The target is the lysozyme inhibitor LprI N-terminal domain-containing protein from Pseudomonadaceae.

Target sequence: MMKAFHLVLAMAWPVIAGAQVEAVYTDAEAANKARLLIEEAHALHARVTEICSDPNATGLLYQVAEEVVRKLDDWPDHYRKRQALTSYHACRQSMVDVQTYAYACAQGGFKGGAEKYMQRRWTEDTASCDQAIRASELSQGHGN

Starting minibinder sequence: SELEEIAARIRALKKAIEAIRKKEAADGGTDEDKEALSEAAAEYFLEKINFLNFVRFDPAEFLSEAQKKLIEELFKDIKEVEEVLAQ

In silico complex, binder last:
Amino acid sequence: MMKAFHLVLAMAWPVIAGAQVEAVYTDAEAANKARLLIEEAHALHARVTEICSDPNATGLLYQVAEEVVRKLDDWPDHYRKRQALTSYHACRQSMVDVQTYAYACAQGGFKGGAEKYMQRRWTEDTASCDQAIRASELSQGHGN
Amino acid sequence: SELEEIAARIRALKKAIEAIRKKEAADGGTDEDKEALSEAAAEYFLEKINFLNFVRFDPAEFLSEAQKKLIEELFKDIKEVEEVLAQ
Repeated sequence: MMKAFHLVLAMAWPVIAGAQVEAVYTDAEAANKARLLIEEAHALHARVTEICSDPNATGLLYQVAEEVVRKLDDWPDHYRKRQALTSYHACRQSMVDVQTYAYACAQGGFKGGAEKYMQRRWTEDTASCDQAIRASELSQGHGN
Repeated sequence: SELEEIAARIRALKKAIEAIRKKEAADGGTDEDKEALSEAAAEYFLEKINFLNFVRFDPAEFLSEAQKKLIEELFKDIKEVEEVLAQ
């Protein structure tokens, strides 16, 4: 049960321990999970870029942000307890960068300093993600 | 911890945004002020998203009472930052 909890921080959250706590990833499984995530992040980023300036696209931009949340829900947020996933934090952060981008576009805030900052974060996070995946492929012998 | 790091960044950004607003009031709102505010607001918004994702995705059974208190404080800090941004 890796579903999102309600937005309200409640003192009496009835938390059901789901499968996400018991998952153990091999290095190869973690790399594959990261590769799939970053591919989806690039696709969603491109979609936001196509519609960011369209004043009629606000609903579509919020739908991208909701899709990002669904993708992140499949990525255990407490991944520090799963050592294999920690190497790919930048991949998860790249998907968060798409979420931020979509909200900025929807609210008319993707310009000037905000645009510069978000583009820098995207460039840095995707590069770090790619580096981690390449390092894993070399160590695991996934020659093509 | 990740929550404490997010909290520190949001609080630093709150101070930075307040300082930029104060400078704007003193100098009439230069292009440099507008650029700095836009960049700080974007940085703040990214950290707000990191915070909301932490709250959404971390199981409550792993939150200490200190972390629960910090979360409540951060919601108040966020409200204050957004009031400053809305000025």

All structures and outcomes here are computed rather than measured, with the effect of each replacement judged from how a structure prediction model rates the interface.

Round 1 changes the binder from N to Q at position 50, in helix 2, and the variant is predicted to bind more weakly. N50 forms a hydrogen bond with target Q93, whereas the Q50 variant cannot be placed reliably on the target. Glutamine keeps the amide but is one carbon longer, which suggests that reach matters here. The starting design is kept.

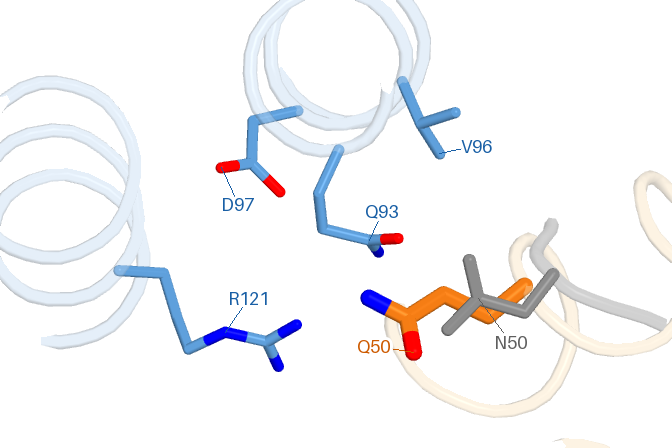
N to Q at position 50, with the old side chain in gray, the new one in orange, and target Q93, V96, D97 and R121 in blue. Only one of the repeated predictions is pictured each time, with dashes for its possible hydrogen bonds; the text counts only contacts that most of the models share.

Round 2 combines D to N at position 58, in a loop, with L to S at position 63, in helix 3. By the model, this design is far more likely to bind. D58 only grazes target D77, while N58 rests against target Y79; position 63 has no consistent contact in either form. The binder shifts, bringing its A42 against target F110 and taking its L46 off target Y117. Removing a negative charge near target D77 may relieve repulsion, but neither replacement is tested alone. Both are carried forward.

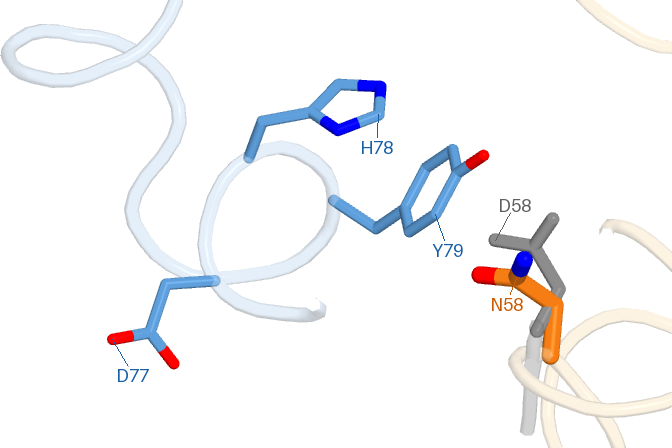
D to N at position 58, with target D77, H78 and Y79.

In round 3, I to V at position 49, in helix 2, gives tighter predicted binding. Both side chains lie against target Q99 and Y103. Elsewhere, binder L46 gains target T100, binder E47 forms a salt bridge with target R121, and binder A42 leaves target F110. Valine is smaller by a methylene and may let the helix settle more comfortably. V49 joins the best design so far.

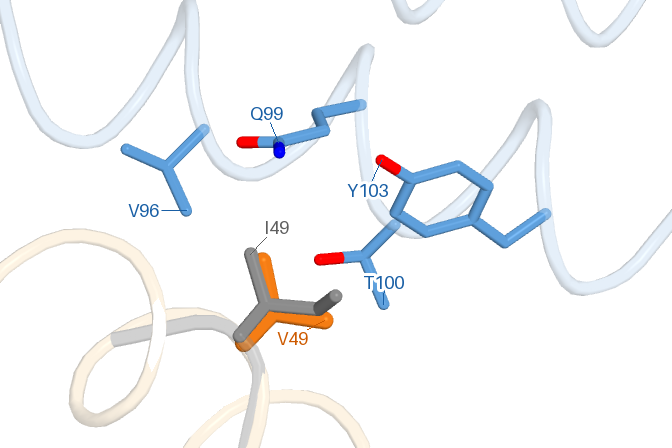
I to V at position 49, with target V96, Q99, T100 and Y103.

Round 4 tests N to K at position 50, which the model finds far less likely to bind. The hydrogen bond from N50 to target Q93 gives way to a complex with no dependable arrangement. Lysine and glutamine are both longer than asparagine, so a preference for a short polar side chain would fit both results, with positive charge perhaps adding to the cost. N50 stays.

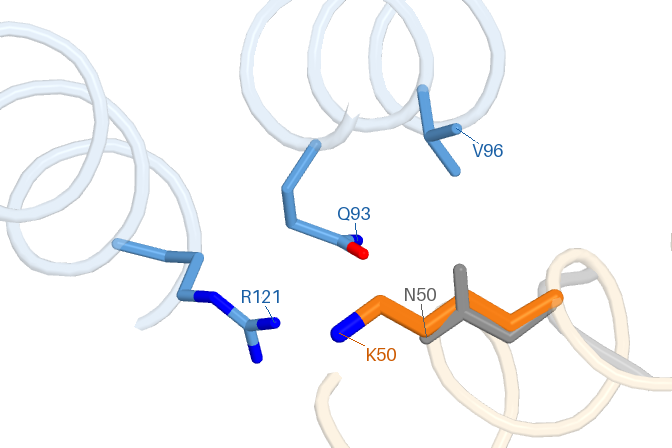
N to K at position 50, laid onto the earlier design's pose, with target Q93, V96 and R121.

With E to P at position 47, round 5 produces much weaker predicted binding. E47 pairs with target R121, and the proline variant has no trustworthy placement. Proline removes the charge and also lacks the backbone amide hydrogen that a helix uses, so it probably disturbs helix 2 in the middle of the binding surface. The replacement is dropped.

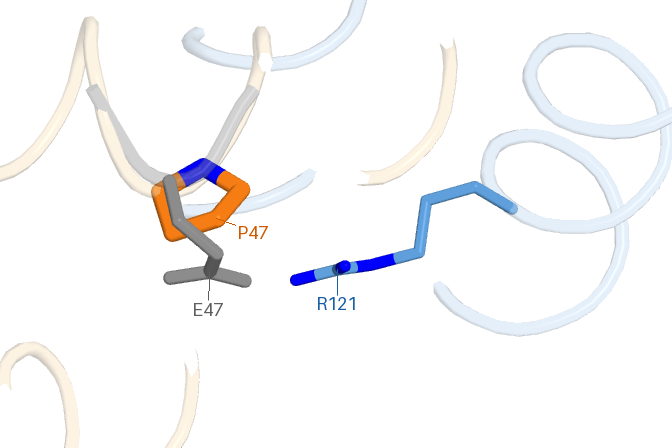
E to P at position 47, laid onto the earlier design's pose, with target R121.

Round 6, L to V at position 46 in helix 2, leaves predicted binding about the same. In the best design so far, L46 touches target T100, Y117 and R121. V46 trades Y117 for target M118, and binder S38 picks up a hydrogen bond to the backbone of target K111. Either aliphatic side chain appears to serve this patch, and L46 is retained.

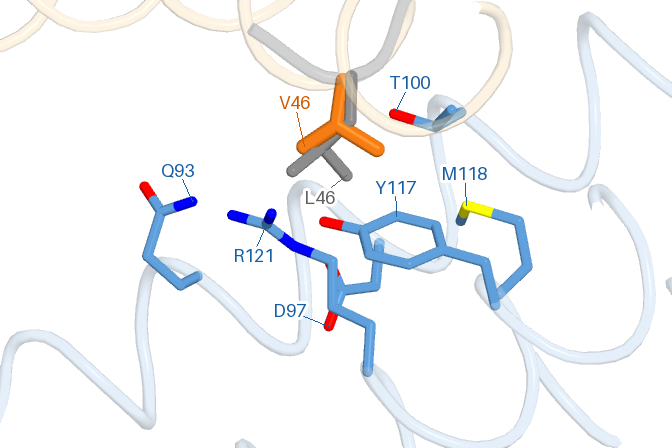
L to V at position 46, with target Q93, D97, T100, Y117, M118 and R121.

Round 7 pairs D to E at position 31, in helix 2, with L to I at position 74, in helix 4. The variant is about as likely to bind, by the model. Neither position holds a lasting contact with the target before or after, and both replacements conserve side-chain chemistry. Neither is adopted.

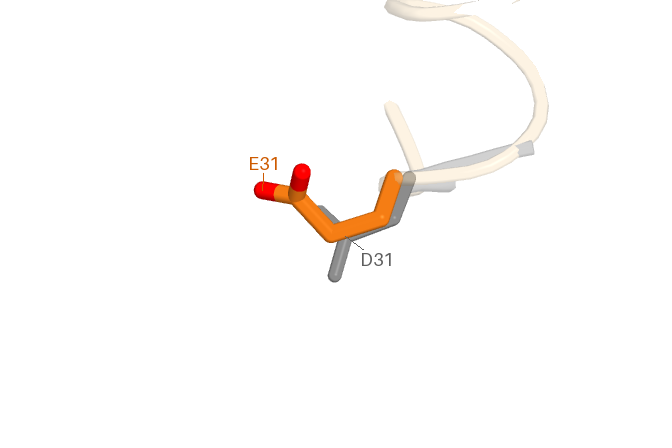
D to E at position 31, with no target residue close enough to be drawn.

In round 8, F to L at position 45, in helix 2, is predicted to make the design bind more tightly. F45 sits against target T100 and Y103, and L45 adds target A104. Binder S38 gains a hydrogen bond to the backbone of target K111 and binder A42 reaches target M118, although binder E47 loses its salt bridge to target R121. Leucine may fit this surface more closely than a rigid ring does. L45 is carried forward.

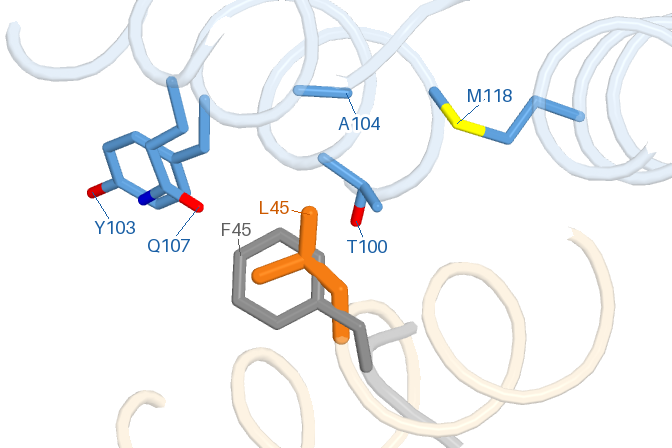
F to L at position 45, with target T100, Y103, A104, Q107 and M118.

Round 9 introduces E to L at position 35 and L to Y at position 45, both in helix 2, and modelled binding becomes far weaker. E35 lies against target G112 and hydrogen-bonds to the backbone of G113, which the nonpolar L35 merely brushes. Y45 only skims target T100 and Q107, giving up the close packing of leucine, and binder A42 loses target M118. The lost hydrogen bond, the bulky ring or both could be responsible. The pair is discarded.

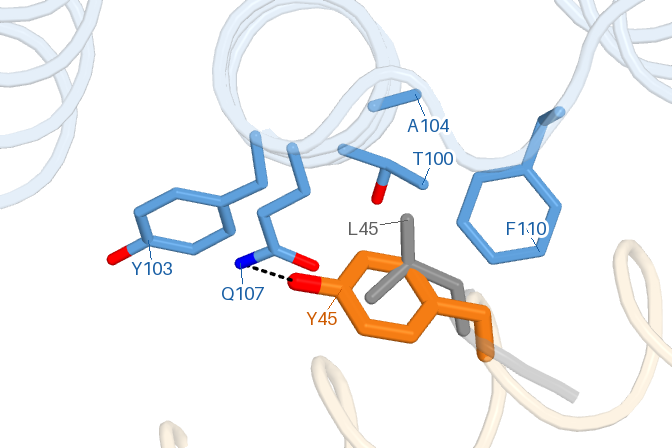
L to Y at position 45, with target T100, Y103, A104, Q107 and F110.

Round 10 combines E to M at position 2, in helix 1, with E to Q at position 39, in helix 2. Predicted binding is essentially unchanged. Position 2 moves its contact from target Y79 to H78. Q39 stays against target G113 and adds Y117, but lacks the salt bridge of E39 with target R120. That bridge seems dispensable, unless the replacements offset each other. Both glutamates remain.

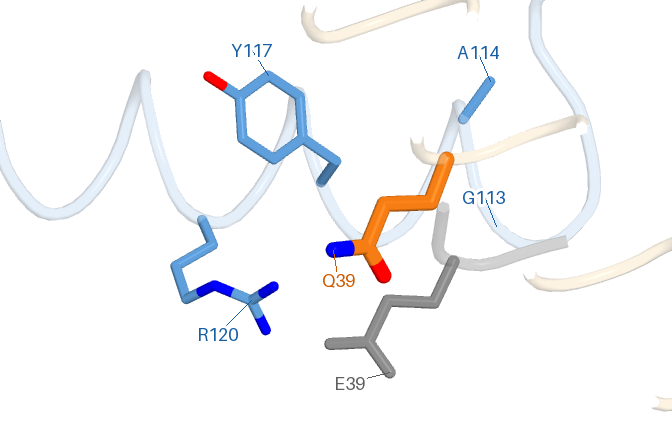
E to Q at position 39, with target G113, A114, Y117 and R120.

For round 11, F to K at position 57, at the end of helix 2, the model finds binding about equally likely. F57 leans on target L72 and D73. In a shifted pose, K57 keeps D73, hydrogen-bonds to the backbone of target L72 and W75, and forms a salt bridge with target D77, while binder R56 pairs with D73. Polar contacts along this acidic stretch may compensate for the missing ring. F57 is kept.

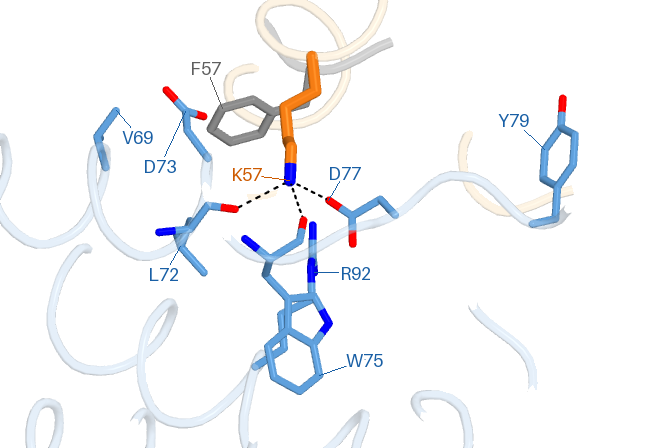
F to K at position 57, with target V69, L72, D73, W75, D77, Y79 and R92.

Round 12 makes the replacement E to M at position 24, in helix 1, with no clear effect on predicted binding. Neither side chain engages the target consistently, so the charge here probably matters little to the interface. The best design so far stands.

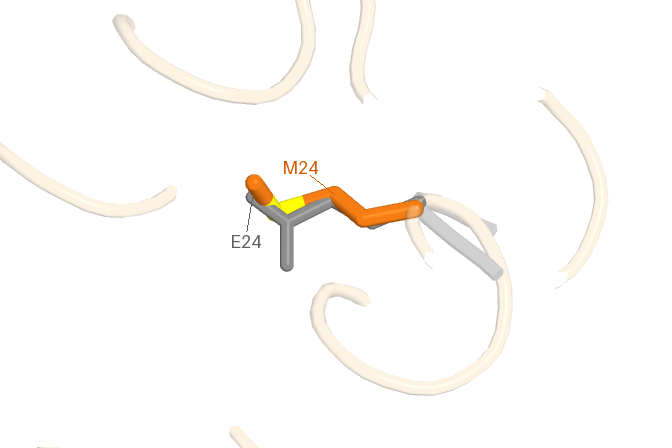
E to M at position 24, with no target residue near enough to show.

After L to F at position 52 in round 13, the design is predicted to bind about as tightly as before. Although this position is in helix 2, neither leucine nor phenylalanine keeps contact with the target, suggesting that it faces away from the binding surface. L52 stays.

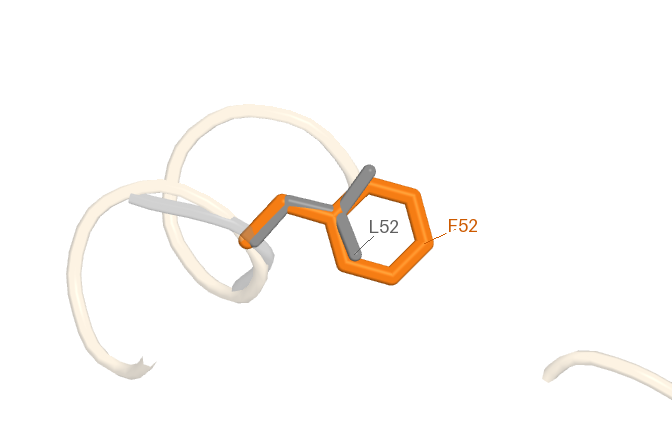
L to F at position 52, with no target residue close enough to appear.

Round 14 tests E to L at position 43, in helix 2, and the variant is much less likely to bind, by the model. Both side chains touch target Y117, and the only contact lost is between binder L46 and that same tyrosine. The site may favor a polar or acidic residue, but the contacts do not explain so large an effect. E43 is retained.

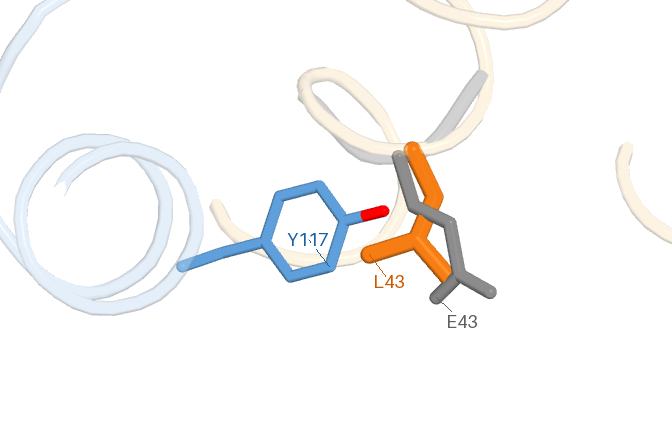
E to L at position 43, with target Y117.

In round 15, E to D at position 5, in helix 1, and A to S at position 66, in helix 4, together leave modelled binding about level. Both are modest chemical changes at positions without a stable target contact in either design. Neither is carried forward.

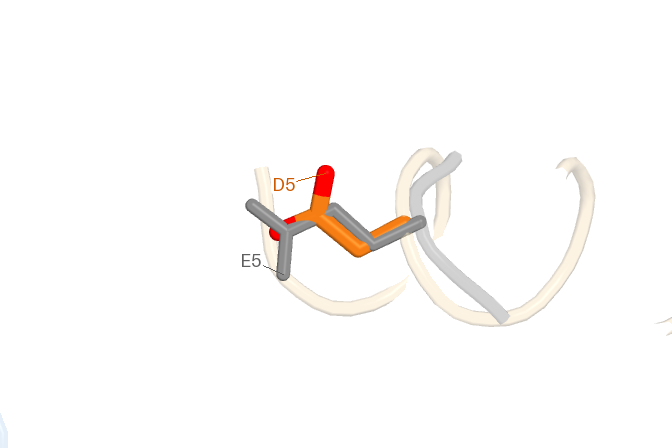
E to D at position 5, with no target residue near enough to be drawn.

Round 16 changes S to V at position 38, in helix 2, and predicted binding weakens sharply. S38 hydrogen-bonds to the backbone of target K111 and A114, where a loop meets a helix, while V38 simply rests against A114. Valine has no hydroxyl and adds branched bulk, which likely suits this exposed backbone poorly. S38 remains.

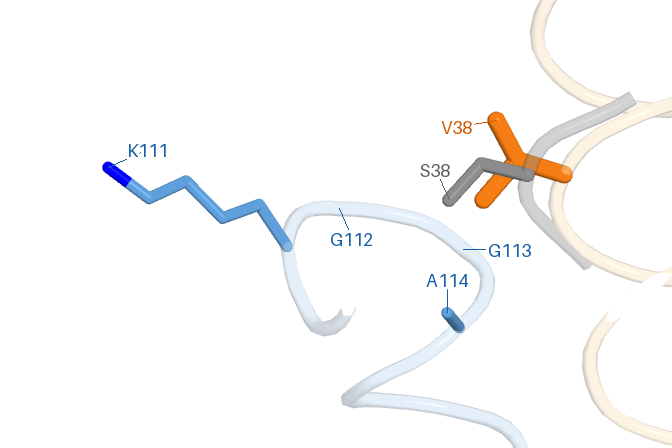
S to V at position 38, with target K111, G112, G113 and A114.

With A to Y at position 42, in helix 2, the round 17 variant is about as likely to bind as the best design so far, by the model. A42 touches target A114, Y117 and M118. Y42 keeps these, extends to target T100, Y101, A104 and F110, and hydrogen-bonds to the Y101 backbone. The cost of accommodating the ring may cancel the benefit of its wider reach. A42 is kept.

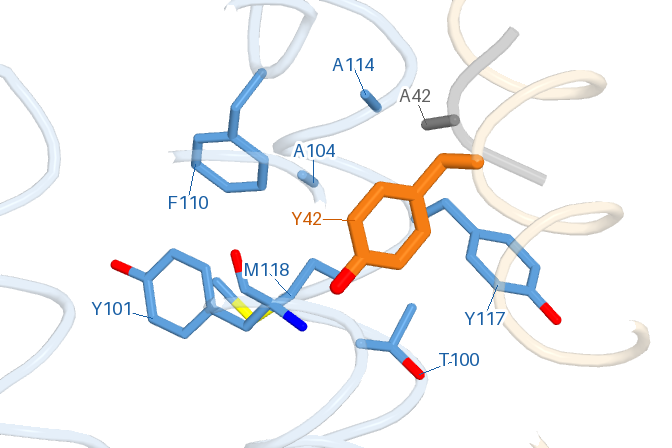
A to Y at position 42, with target T100, Y101, A104, F110, A114, Y117 and M118.

Round 18, N to Y at position 53 in helix 2, makes little difference to predicted binding. Y53 preserves the hydrogen bond to target Q99 and adds packing against target V69, L72, V96 and Q99. Binder R56 exchanges target V69 for a salt bridge with D73, and binder F57 loses target L72. The ring thus seems largely to take over surface that its neighbors already cover. N53 stays.

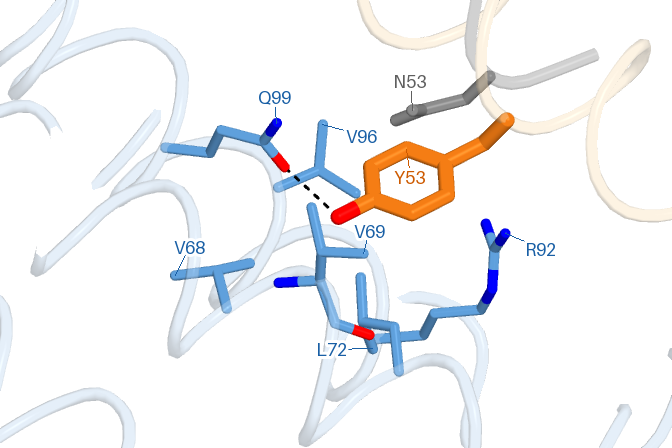
N to Y at position 53, with target V68, V69, L72, R92, V96 and Q99.

The best design overall is that of round 8, which carries F to L at position 45, I to V at position 49, D to N at position 58 and L to S at position 63. By the model, it is far more likely to bind than the start, and its interface is predicted with confidence.

Final sequence: SELEEIAARIRALKKAIEAIRKKEAADGGTDEDKEALSEAAAEYLLEKVNFLNFVRFNPAEFSSEAQKKLIEELFKDIKEVEEVLAQ

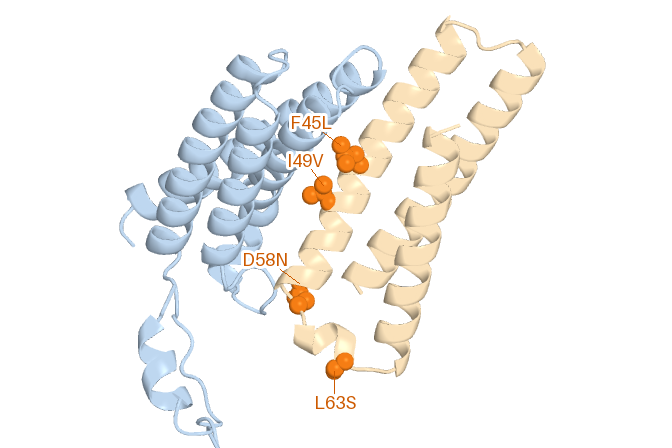
The whole final complex, with the target in pale blue, the binder in pale orange, and side chains that differ from the start as orange spheres.

Against this target, the predictions favor an interface carried by binder helix 2, with modestly sized aliphatic residues at its center. L45 and V49 are preferred to phenylalanine and isoleucine, respectively, around target Y103. Position 46 accepts leucine or valine, and position 42 accepts alanine or tyrosine. Polar residues complete the surface: a small hydroxyl at position 38 for the backbone of target K111 and A114, glutamate at position 43 beside target Y117, and a short amide at position 50. Glutamate at position 35 and neutral asparagine at position 58, the latter alongside S63, are also favored, though only on evidence from paired replacements. Near the end of the helix, position 53 takes asparagine or tyrosine, both hydrogen-bonding to target Q99, and position 57 takes phenylalanine or lysine.

The predictions argue against proline within the binding helix, glutamine or lysine at position 50, aromatic rings at position 45, and nonpolar replacements at positions 38, 43 and possibly 35. Wider contact from a tyrosine at position 42 or 53 does not by itself bring tighter predicted binding.